An aspartate on a helix of the target, a bacterial recombinase family protein, lay within reach of every heavy-chain CDR of the starting antibody Fv. The light chain met the arginine beside it and the residues just beyond. All structures and binding outcomes here came from computational prediction, not from measurement.

Target sequence: MADTKSSRVIGYACEDEEIALQVDALRNEGVSIIYMEKNDDLDLRPELDRCLASLTDGDTLIVYGIDRIAKSVRDFITVAVMASGLGASIRSLTQPVDTSGPAGALLVKVLKEVVALEERTLNGPLTERAVS

Starting Fv: VH: DVQLQESGPSLVKPSQTLSLTCSVTGDSLLVNSLSWIRKFPGNRLEYMGYVRGDGSAYYNPSLKSRISITRDTSKNQYYLDLNSVTTEDTATYYCANFAGEYWGQGTLVTVSA VL: DIVLTQSPATLSVTPGNSVSLSCRASQSIGRELHWYQQKSHESPRLLIKFASTLQSGIPSRFSGSGSGTDFTLSINSVETEDFGMYFCQQMREMPLTFGGGTKLEIK

This is the structural model for those sequences.
């Protein structure tokens, strides 16, 4: 069966003190391109935004660790859900995180529910004080 | 299945602040970074800047001291504030996700005395 | 800032014929160029990501090619729904910039 999905394998890395480890590990995975965040851009991360903007159905984004792609739990969940919505997957080389396949789809669904719970407890109308 | 919609005044006086809101509905987690873009009369498009989900923002240097882009996570809303406007700021203003996959309908803002 | 020059400014075509729209960058941007369509009274619609990647829901008569400084959007067998404005956008460096547009109109 012919499949028109993309098959790109893309890397994202940060110019931190472990840049050589990240690049070596990503190259061993056969990535077609590495989006590399400059040290002075680690706060805004425009290369991450450009990387995510390039994703399409069938792509795999590989990172050395989830701490290179996210600054917080919510940040990671947002990136993972967004990539999944585009038909792309995210895989970490140093944690058991992979959003591809049936197990990955379940992981993404769980992450969406975790974010929804967080929003109800911190930001939603359910934080109204109970006075009765 | 993400919808973006701009709202705010259609008329602003020179020297005042233009304030616009972008409301995100539907699967809002698909919008991690939100951009503001404007289209001048004559079809020239200008990228104004964006804000990431963590609150960090980039501003076009052409606007740098006049622009602020912020967000409110509890409302799934994003805000544009452009200070000290002149008639040259008359444009149709759009919000869009960074990748350009989802755009609001656009809102025309006229700056006139 | 990276300047994108689109040509021609206006392109008149009879439906059924094929056309090519040009976008030229003032410096190399690799393949980091998007194409948008904007019809009257509508917001822009993303057609092509990264020079050649056709977006979901966009008809296969649209295609993109090029790298470096010269990019082309091709429409094979133009249909009446294709008339409107076309913009290119570079994603290589901030600030992101757009081309001046090409108007595709009925001949």
């Amino acid at each position: 069966m012919a499949d028109t999905k993309s098959s790109r394998v893309i890397g994202y890395a940060c110019e931190d003190e472990e840049i050589a480890l990240q690049v070596d590990a990503l190259r061993n995975e056969g990535v077609s391109i590495i989006y590399m965040e400059k040290n002075d851009d680690l706060d805004l991360r425009p290369e991450l935004d450009r990387c995510l903007a390039s994703l399409t159905d069938g792509d795999t984004l590989i990172v050395y660790g989830i701490d290179r792609i996210a600054k917080s739990v919510r940040d990671f969940i947002t990136v993972a859900v967004m990539a999944s919505g585009l038909g792309a997957s995210i895989r970490s080389l140093t944690q058991p995180v992979d959003t591809s396949g049936p197990a990955g789809a379940l992981l993404v669904k769980v992450l969406k529910e975790v974010v929804a719970l967080e929003e109800r407890t911190l930001n939603g109308p359910l934080t109204e004080r109970a006075v009765s | 299945d993400v919808q973006l919609q701009e709202s705010g005044p259609s008329l602003v006086k020179p020297s005042q602040t233009l304030s616009l809101t972008c409301s995100v509905t539907g699967d809002s987690l698909l919008v991690n970074s939100l951009s503001w873009i404007r289209k001048f009369p004559g079809n020239r498009l200008e990228y104004m800047g964006y804000v990431r989900g963590d609150g960090s923002a980039y501003y076009n240097p052409s606007l740098k001291s006049r622009i602020s882009i912020t967000r409110d996570t509890s409302k799934n809303q994003y805000y544009l504030d452009l200070n000290s406007v002149t008639t040259e700021d008359t444009a149709t203003y759009y919000c869009a996700n960074f990748a350009g996959e989802y755009w609001g309908q656009g809102t025309l803002v006229t700056v006139s005395a | 800032d990276i300047v994108l020059t689109q040509s021609p400014a206006t392109l008149s075509v009879t439906p059924g014929n094929s056309v090519s729209l040009s976008c030229r960058a003032s410096q190399s941007i690799g393949r980091e160029l998007h194409w948008y369509q904007q019809k009257s009274h509508e917001s822009p619609r993303l057609l092509i990501k990264f020079a050649s990647t056709l977006q979901s829901g966009i008809p296969s008569r649209f295609s993109g090619s090029g790298s470096g400084t010269d990019f082309t959007l091709s429409i094979n067998s133009v249909e009446t729904e294709d008339f409107g404005m076309y913009f290119c956008q570079q994603m290589r460096e901030m600030p992101l910039t757009f081309g001046g547009g090409t108007k595709l109109e009925i001949k």

Residues were numbered sequentially along each chain, not by an antibody scheme. Each mutant was built on the running best and compared with it.

The first mutant was heavy-chain L30A+R52T. L30 had grazed target V81, M82 and G85, while R52 had formed a salt bridge with that aspartate, target D49, and hydrogen bonds to the backbone of target L44 and R45. The mutant scored far below the start, and no reliable complex emerged. Threonine was probably too short for those polar contacts, though the trimmed leucine may have contributed.

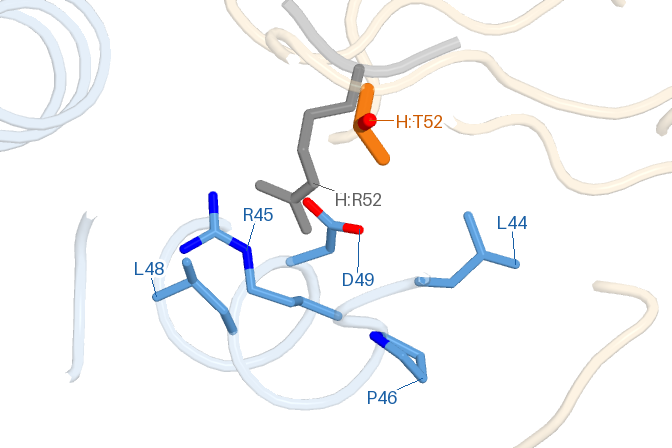
Heavy-chain R52T near target L44, R45 and D49, with the old side chain in gray, the new one in orange and target residues in blue. In every panel, a dashed line is a polar contact in that particular model; the text goes by what most predictions agree on, which may be fewer bonds.

Light-chain L96F changed a CDR-L3 residue that had no steady contact with the target. It was predicted to be strongly deleterious, leaving the binding mode uncertain. Target contacts did not explain this; the larger ring may have disturbed packing within the Fv.

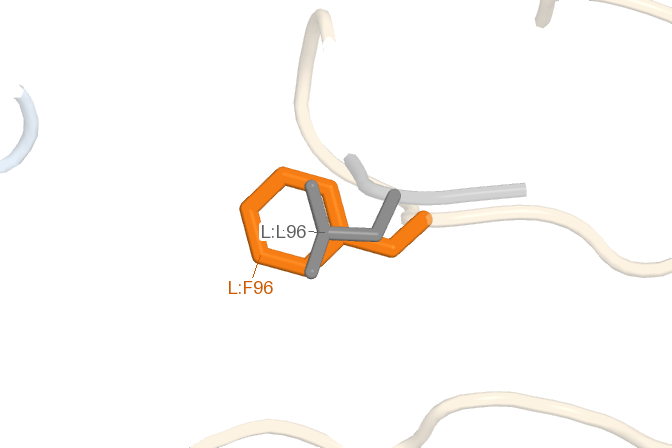
Light-chain L96F, with no target residue close enough to be drawn.

Heavy-chain Y50W+F98W enlarged two aromatics. Y50 had rested against target L44 and hydrogen-bonded to D49, and F98 had lain across target D49, R50 and A53. Predicted binding was greatly reduced, and the Fv could not be placed with confidence. Either indole, or both, may have crowded the space around target D49.

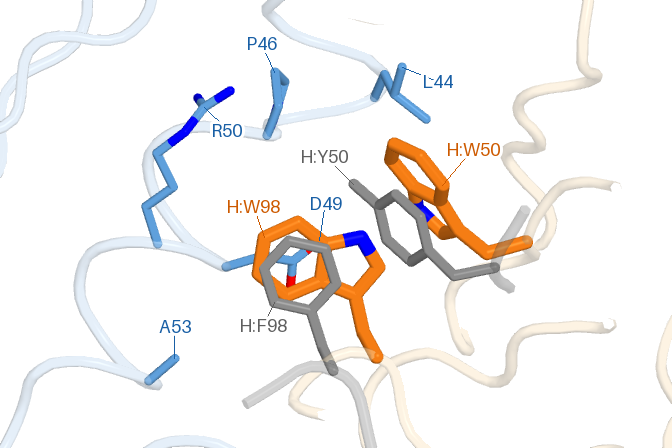
Heavy-chain Y50W+F98W near target L44, D49, R50 and A53.

Heavy-chain Y50K + light-chain T53Q replaced the same tyrosine, along with a threonine that touched target T56. The pair was computed to be unfavorable. The lysine formed a salt bridge with target D49 but gave up the L44 contact, and heavy-chain S33 lost its hydrogen bond to D49. The glutamine only brushed target S54 and T56. The new charge apparently did not repay these losses.

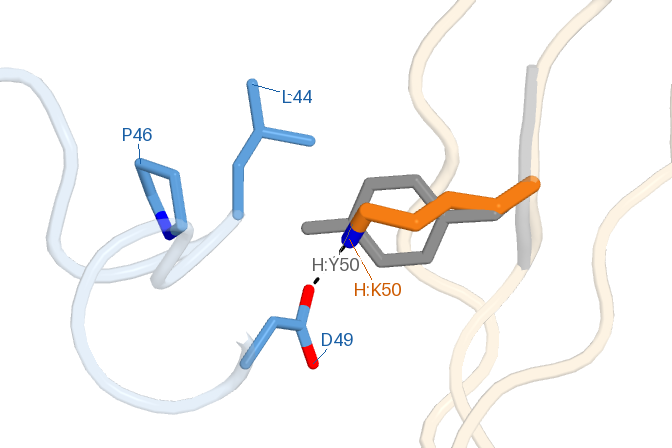
Heavy-chain Y50K near target L44, P46 and D49.

Heavy-chain Y50R + light-chain M91F again exchanged the tyrosine beside target L44 and D49, this time with a methionine whose backbone hydrogen-bonded to target R50. Predicted binding was improved, and this became the running best. The arginine both paired with target D49 and hydrogen-bonded to the L44 backbone, a combination its branched guanidinium group suits and the lysine had not achieved. The phenylalanine covered target A53 and S54. Either mutation could have supplied the gain.

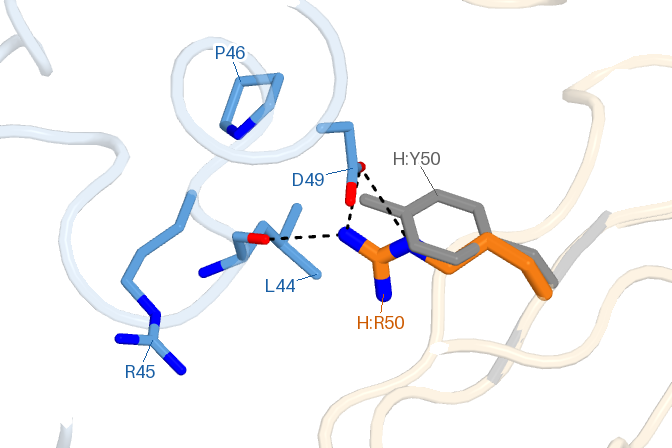
Heavy-chain Y50R near target L44, R45 and D49.

Light-chain E32D shortened a glutamate that now held a hydrogen bond to target Y35 and a salt bridge with target R50. It scored below the running best. The aspartate kept the salt bridge but lost Y35, and neighboring light-chain contacts shifted, suggesting that reach mattered as well as charge.

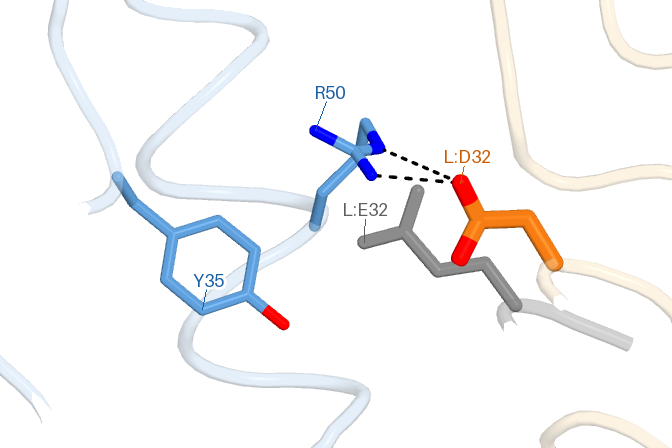
Light-chain E32D near target Y35 and R50.

Light-chain E32W put a bulky, neutral ring in place of that glutamate facing target Y35 and R50. The mutation was computed to be highly unfavorable, with no dependable docking. Loss of the salt bridge was a likely cause, perhaps compounded by crowding.

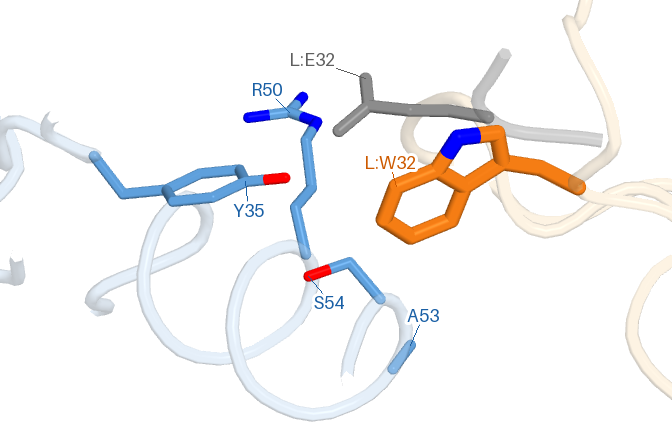
Light-chain E32W near target Y35, R50, A53 and S54.

Next came heavy-chain L29R + light-chain R92Q. The leucine had nestled against target V81, K112 and V115. The arginine had lain along target R50, despite their like charges, and bonded to it through its own backbone. Predicted binding was sharply reduced, and the complex became uncertain. A positive charge probably suited the valines and K112 poorly, although the light-chain mutation was not tested alone.

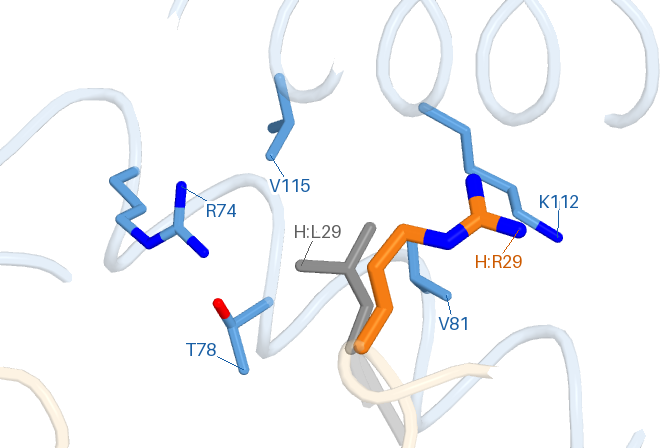
Heavy-chain L29R, laid onto the earlier design's pose, near target V81, K112 and V115.

Light-chain E32G+F50I replaced the glutamate bonded to target Y35 and R50 and a phenylalanine that leaned on target R8 and S54. This mutant scored far below the running best and gave no trustworthy arrangement of the chains. Glycine, like tryptophan, could not form the salt bridge; the isoleucine's share remained unknown.

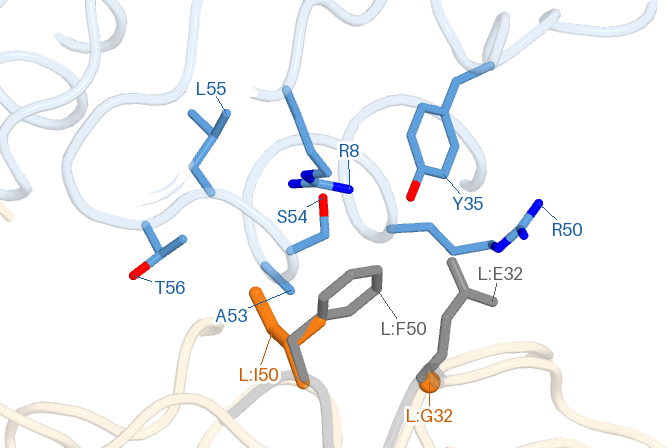
Light-chain E32G+F50I, laid onto the earlier design's pose, near target R8, Y35, R50 and S54.

Light-chain F50N changed only the ring next to target R8 and S54. It was predicted to be beneficial and was carried forward. The asparagine stayed against target S54 and added a hydrogen bond to its backbone, while the R8 contact disappeared. A small amide seemed to match this polar edge better than a hydrophobic ring.

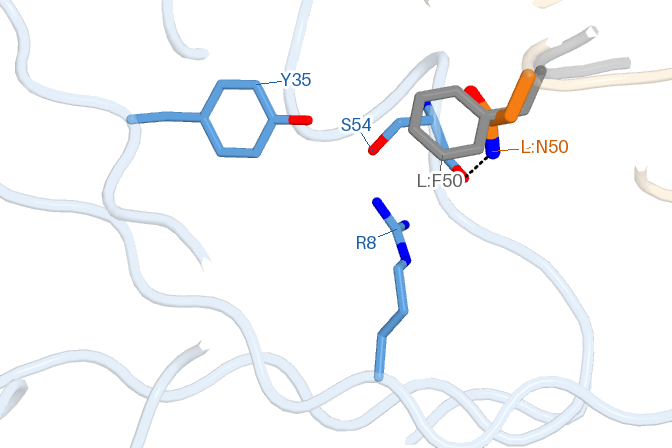
Light-chain F50N near target R8, Y35 and S54.

Heavy-chain E101S altered a CDR-H3 residue in faint contact with target L55 and L86. Predicted binding was essentially unchanged, and the mutation was not kept. The serine made no steady target contact, so the glutamate had probably contributed little.

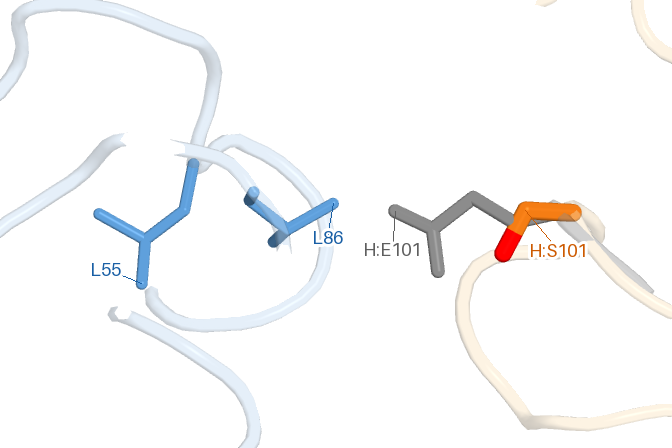
Heavy-chain E101S near target L55 and L86.

Heavy-chain F98Y added a hydroxyl to the ring lying over target D49 and A53. It was predicted to be neutral, and the phenylalanine stayed. The tyrosine touched the same residues without a new hydrogen bond to the target, implying that the ring did the work.

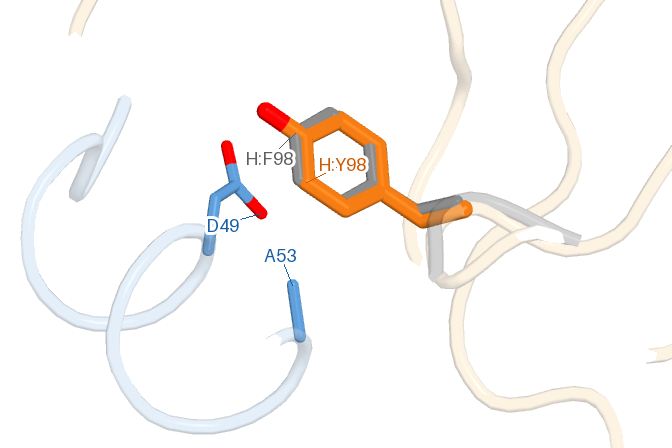
Heavy-chain F98Y near target D49 and A53.

In heavy-chain N32D+R50H, the asparagine had only skimmed target L52, D75, T78, V79 and M82, and the arginine had held target D49 and the L44 backbone. The mutant scored below the running best. The aspartate touched target T78 and M82 but brought a like charge close to D75. The histidine hydrogen-bonded to target D49 yet lacked the salt bridge and the backbone bond. Both changes plausibly cost something.

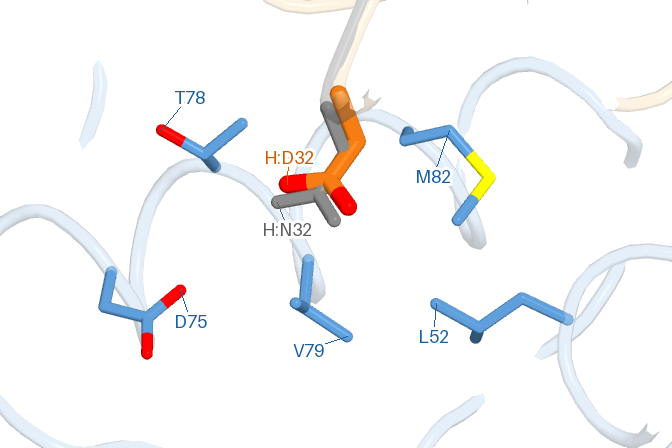
Heavy-chain N32D near target L52, D75, T78, V79 and M82.

Heavy-chain N32Y+R52Q changed the same loosely fitting asparagine, together with the arginine that bonded to target D49 and the L44 and R45 backbone while sitting near R45's positive charge. The combination was computed to be favorable and became the running best. The tyrosine filled the mostly hydrophobic patch of target L48, L52, T78, V79 and M82, and hydrogen-bonded to target R45 and D75. The glutamine hydrogen-bonded to target D49 and to both the side chain and backbone of R45. Fuller packing and relief of charge repulsion were both likely benefits, but neither was isolated.

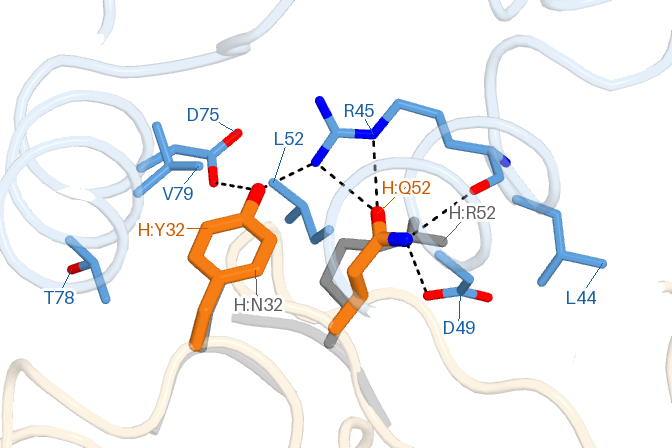
Heavy-chain N32Y+R52Q near target R45, D49, L52, D75, T78 and V79.

Heavy-chain D27N + light-chain E32R replaced two acids, which had formed salt bridges with target K112 and R50, respectively. The pair was predicted to be severely deleterious, and no credible complex was obtained. Both bridges were ruled out, and the new arginine would have faced target R50. That fitted the other light-chain E32 mutants, leaving the importance of heavy-chain D27 unresolved.

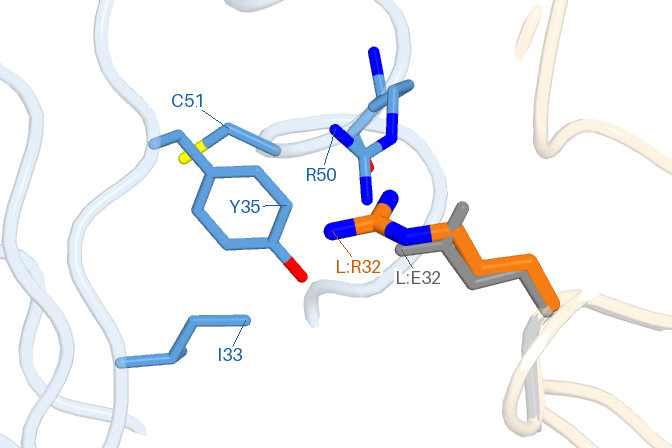
Light-chain E32R, laid onto the earlier design's pose, near target Y35 and R50.

Heavy-chain Y58D swapped out a ring that rested on target L44. Predicted binding was reduced. The aspartate still touched the leucine, but heavy-chain R50 lost its bond to the L44 backbone and heavy-chain Y32 lost target D75. A small charged group was probably a poor cover for leucine, and the effect appeared to spread to other contacts.

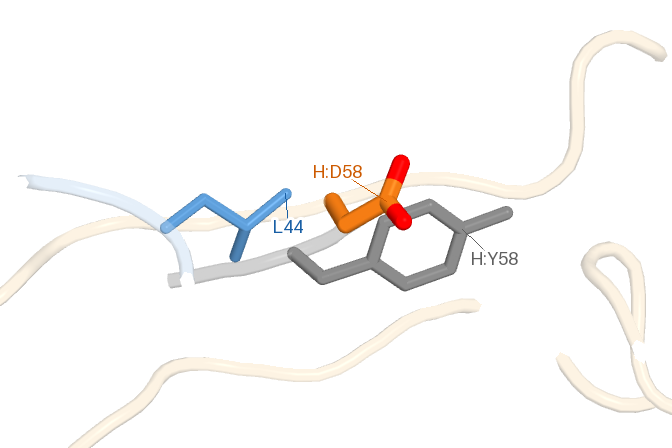
Heavy-chain Y58D near target L44.

Heavy-chain Y32M+E101Y replaced the tyrosine that filled the hydrophobic patch and bonded to target R45 and D75, plus the glutamate at the fringe of target L86. It scored well below the running best, a large drop. The methionine reached only target L52, T78 and V79 and made neither hydrogen bond, while the new tyrosine settled against target L86. Since serine had been tolerated at heavy-chain position 101, losing Y32 seemed the likelier cause, though added bulk at 101 could not be excluded.

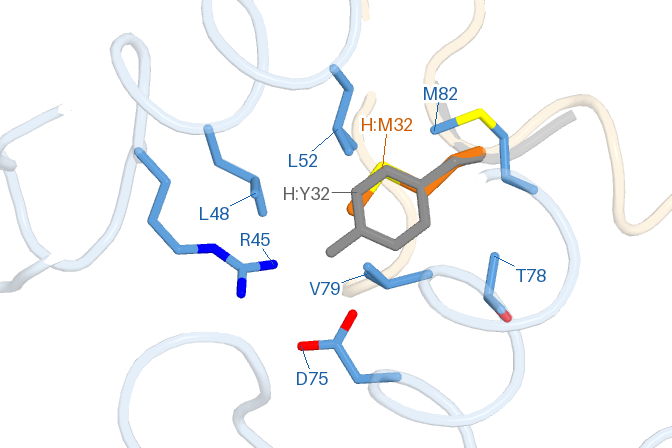
Heavy-chain Y32M near target R45, L48, L52, D75, T78, V79 and M82.

The best design overall carried heavy-chain N32Y+Y50R+R52Q and light-chain F50N+M91F. Its predicted binding was greatly improved over the start, and its interface was modelled with confidence.

Final Fv: VH: DVQLQESGPSLVKPSQTLSLTCSVTGDSLLVYSLSWIRKFPGNRLEYMGRVQGDGSAYYNPSLKSRISITRDTSKNQYYLDLNSVTTEDTATYYCANFAGEYWGQGTLVTVSA VL: DIVLTQSPATLSVTPGNSVSLSCRASQSIGRELHWYQQKSHESPRLLIKNASTLQSGIPSRFSGSGSGTDFTLSINSVETEDFGMYFCQQFREMPLTFGGGTKLEIK

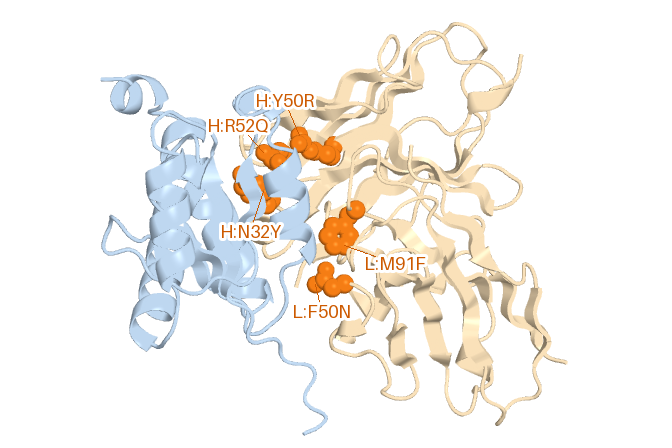
The final complex, with the target in pale blue, the binder in pale orange and the side chains that differ from the start as orange spheres.

The predictions favored a binder that surrounded target D49 and the neighboring backbone with long polar side chains: arginine at heavy-chain 50 and neutral glutamine at 52, with phenylalanine or tyrosine at 98. They favored tyrosine at heavy-chain 32, its ring in the hydrophobic patch and its polar tip near target R45 and D75, and tyrosine at heavy-chain 58 over target L44. The best design also kept heavy-chain L29 against target V81 and V115, and acids at heavy-chain 27 and 54 facing target lysines and R45. On the light chain, glutamate at 32 was preferred opposite target R50, and asparagine at 50 beside the target S54 backbone, with F91 covering target A53 and S54. Heavy-chain 52 and 98 and light-chain 91 had been changed only in pairs or without effect, so those preferences were less certain, as were the other paired changes. The predictions argued against shortening or removing the light-chain E32 acid and against enlarging light-chain L96. More tentatively, they disfavored tryptophans around target D49, charges against hydrophobic surface, and an acid next to target D75.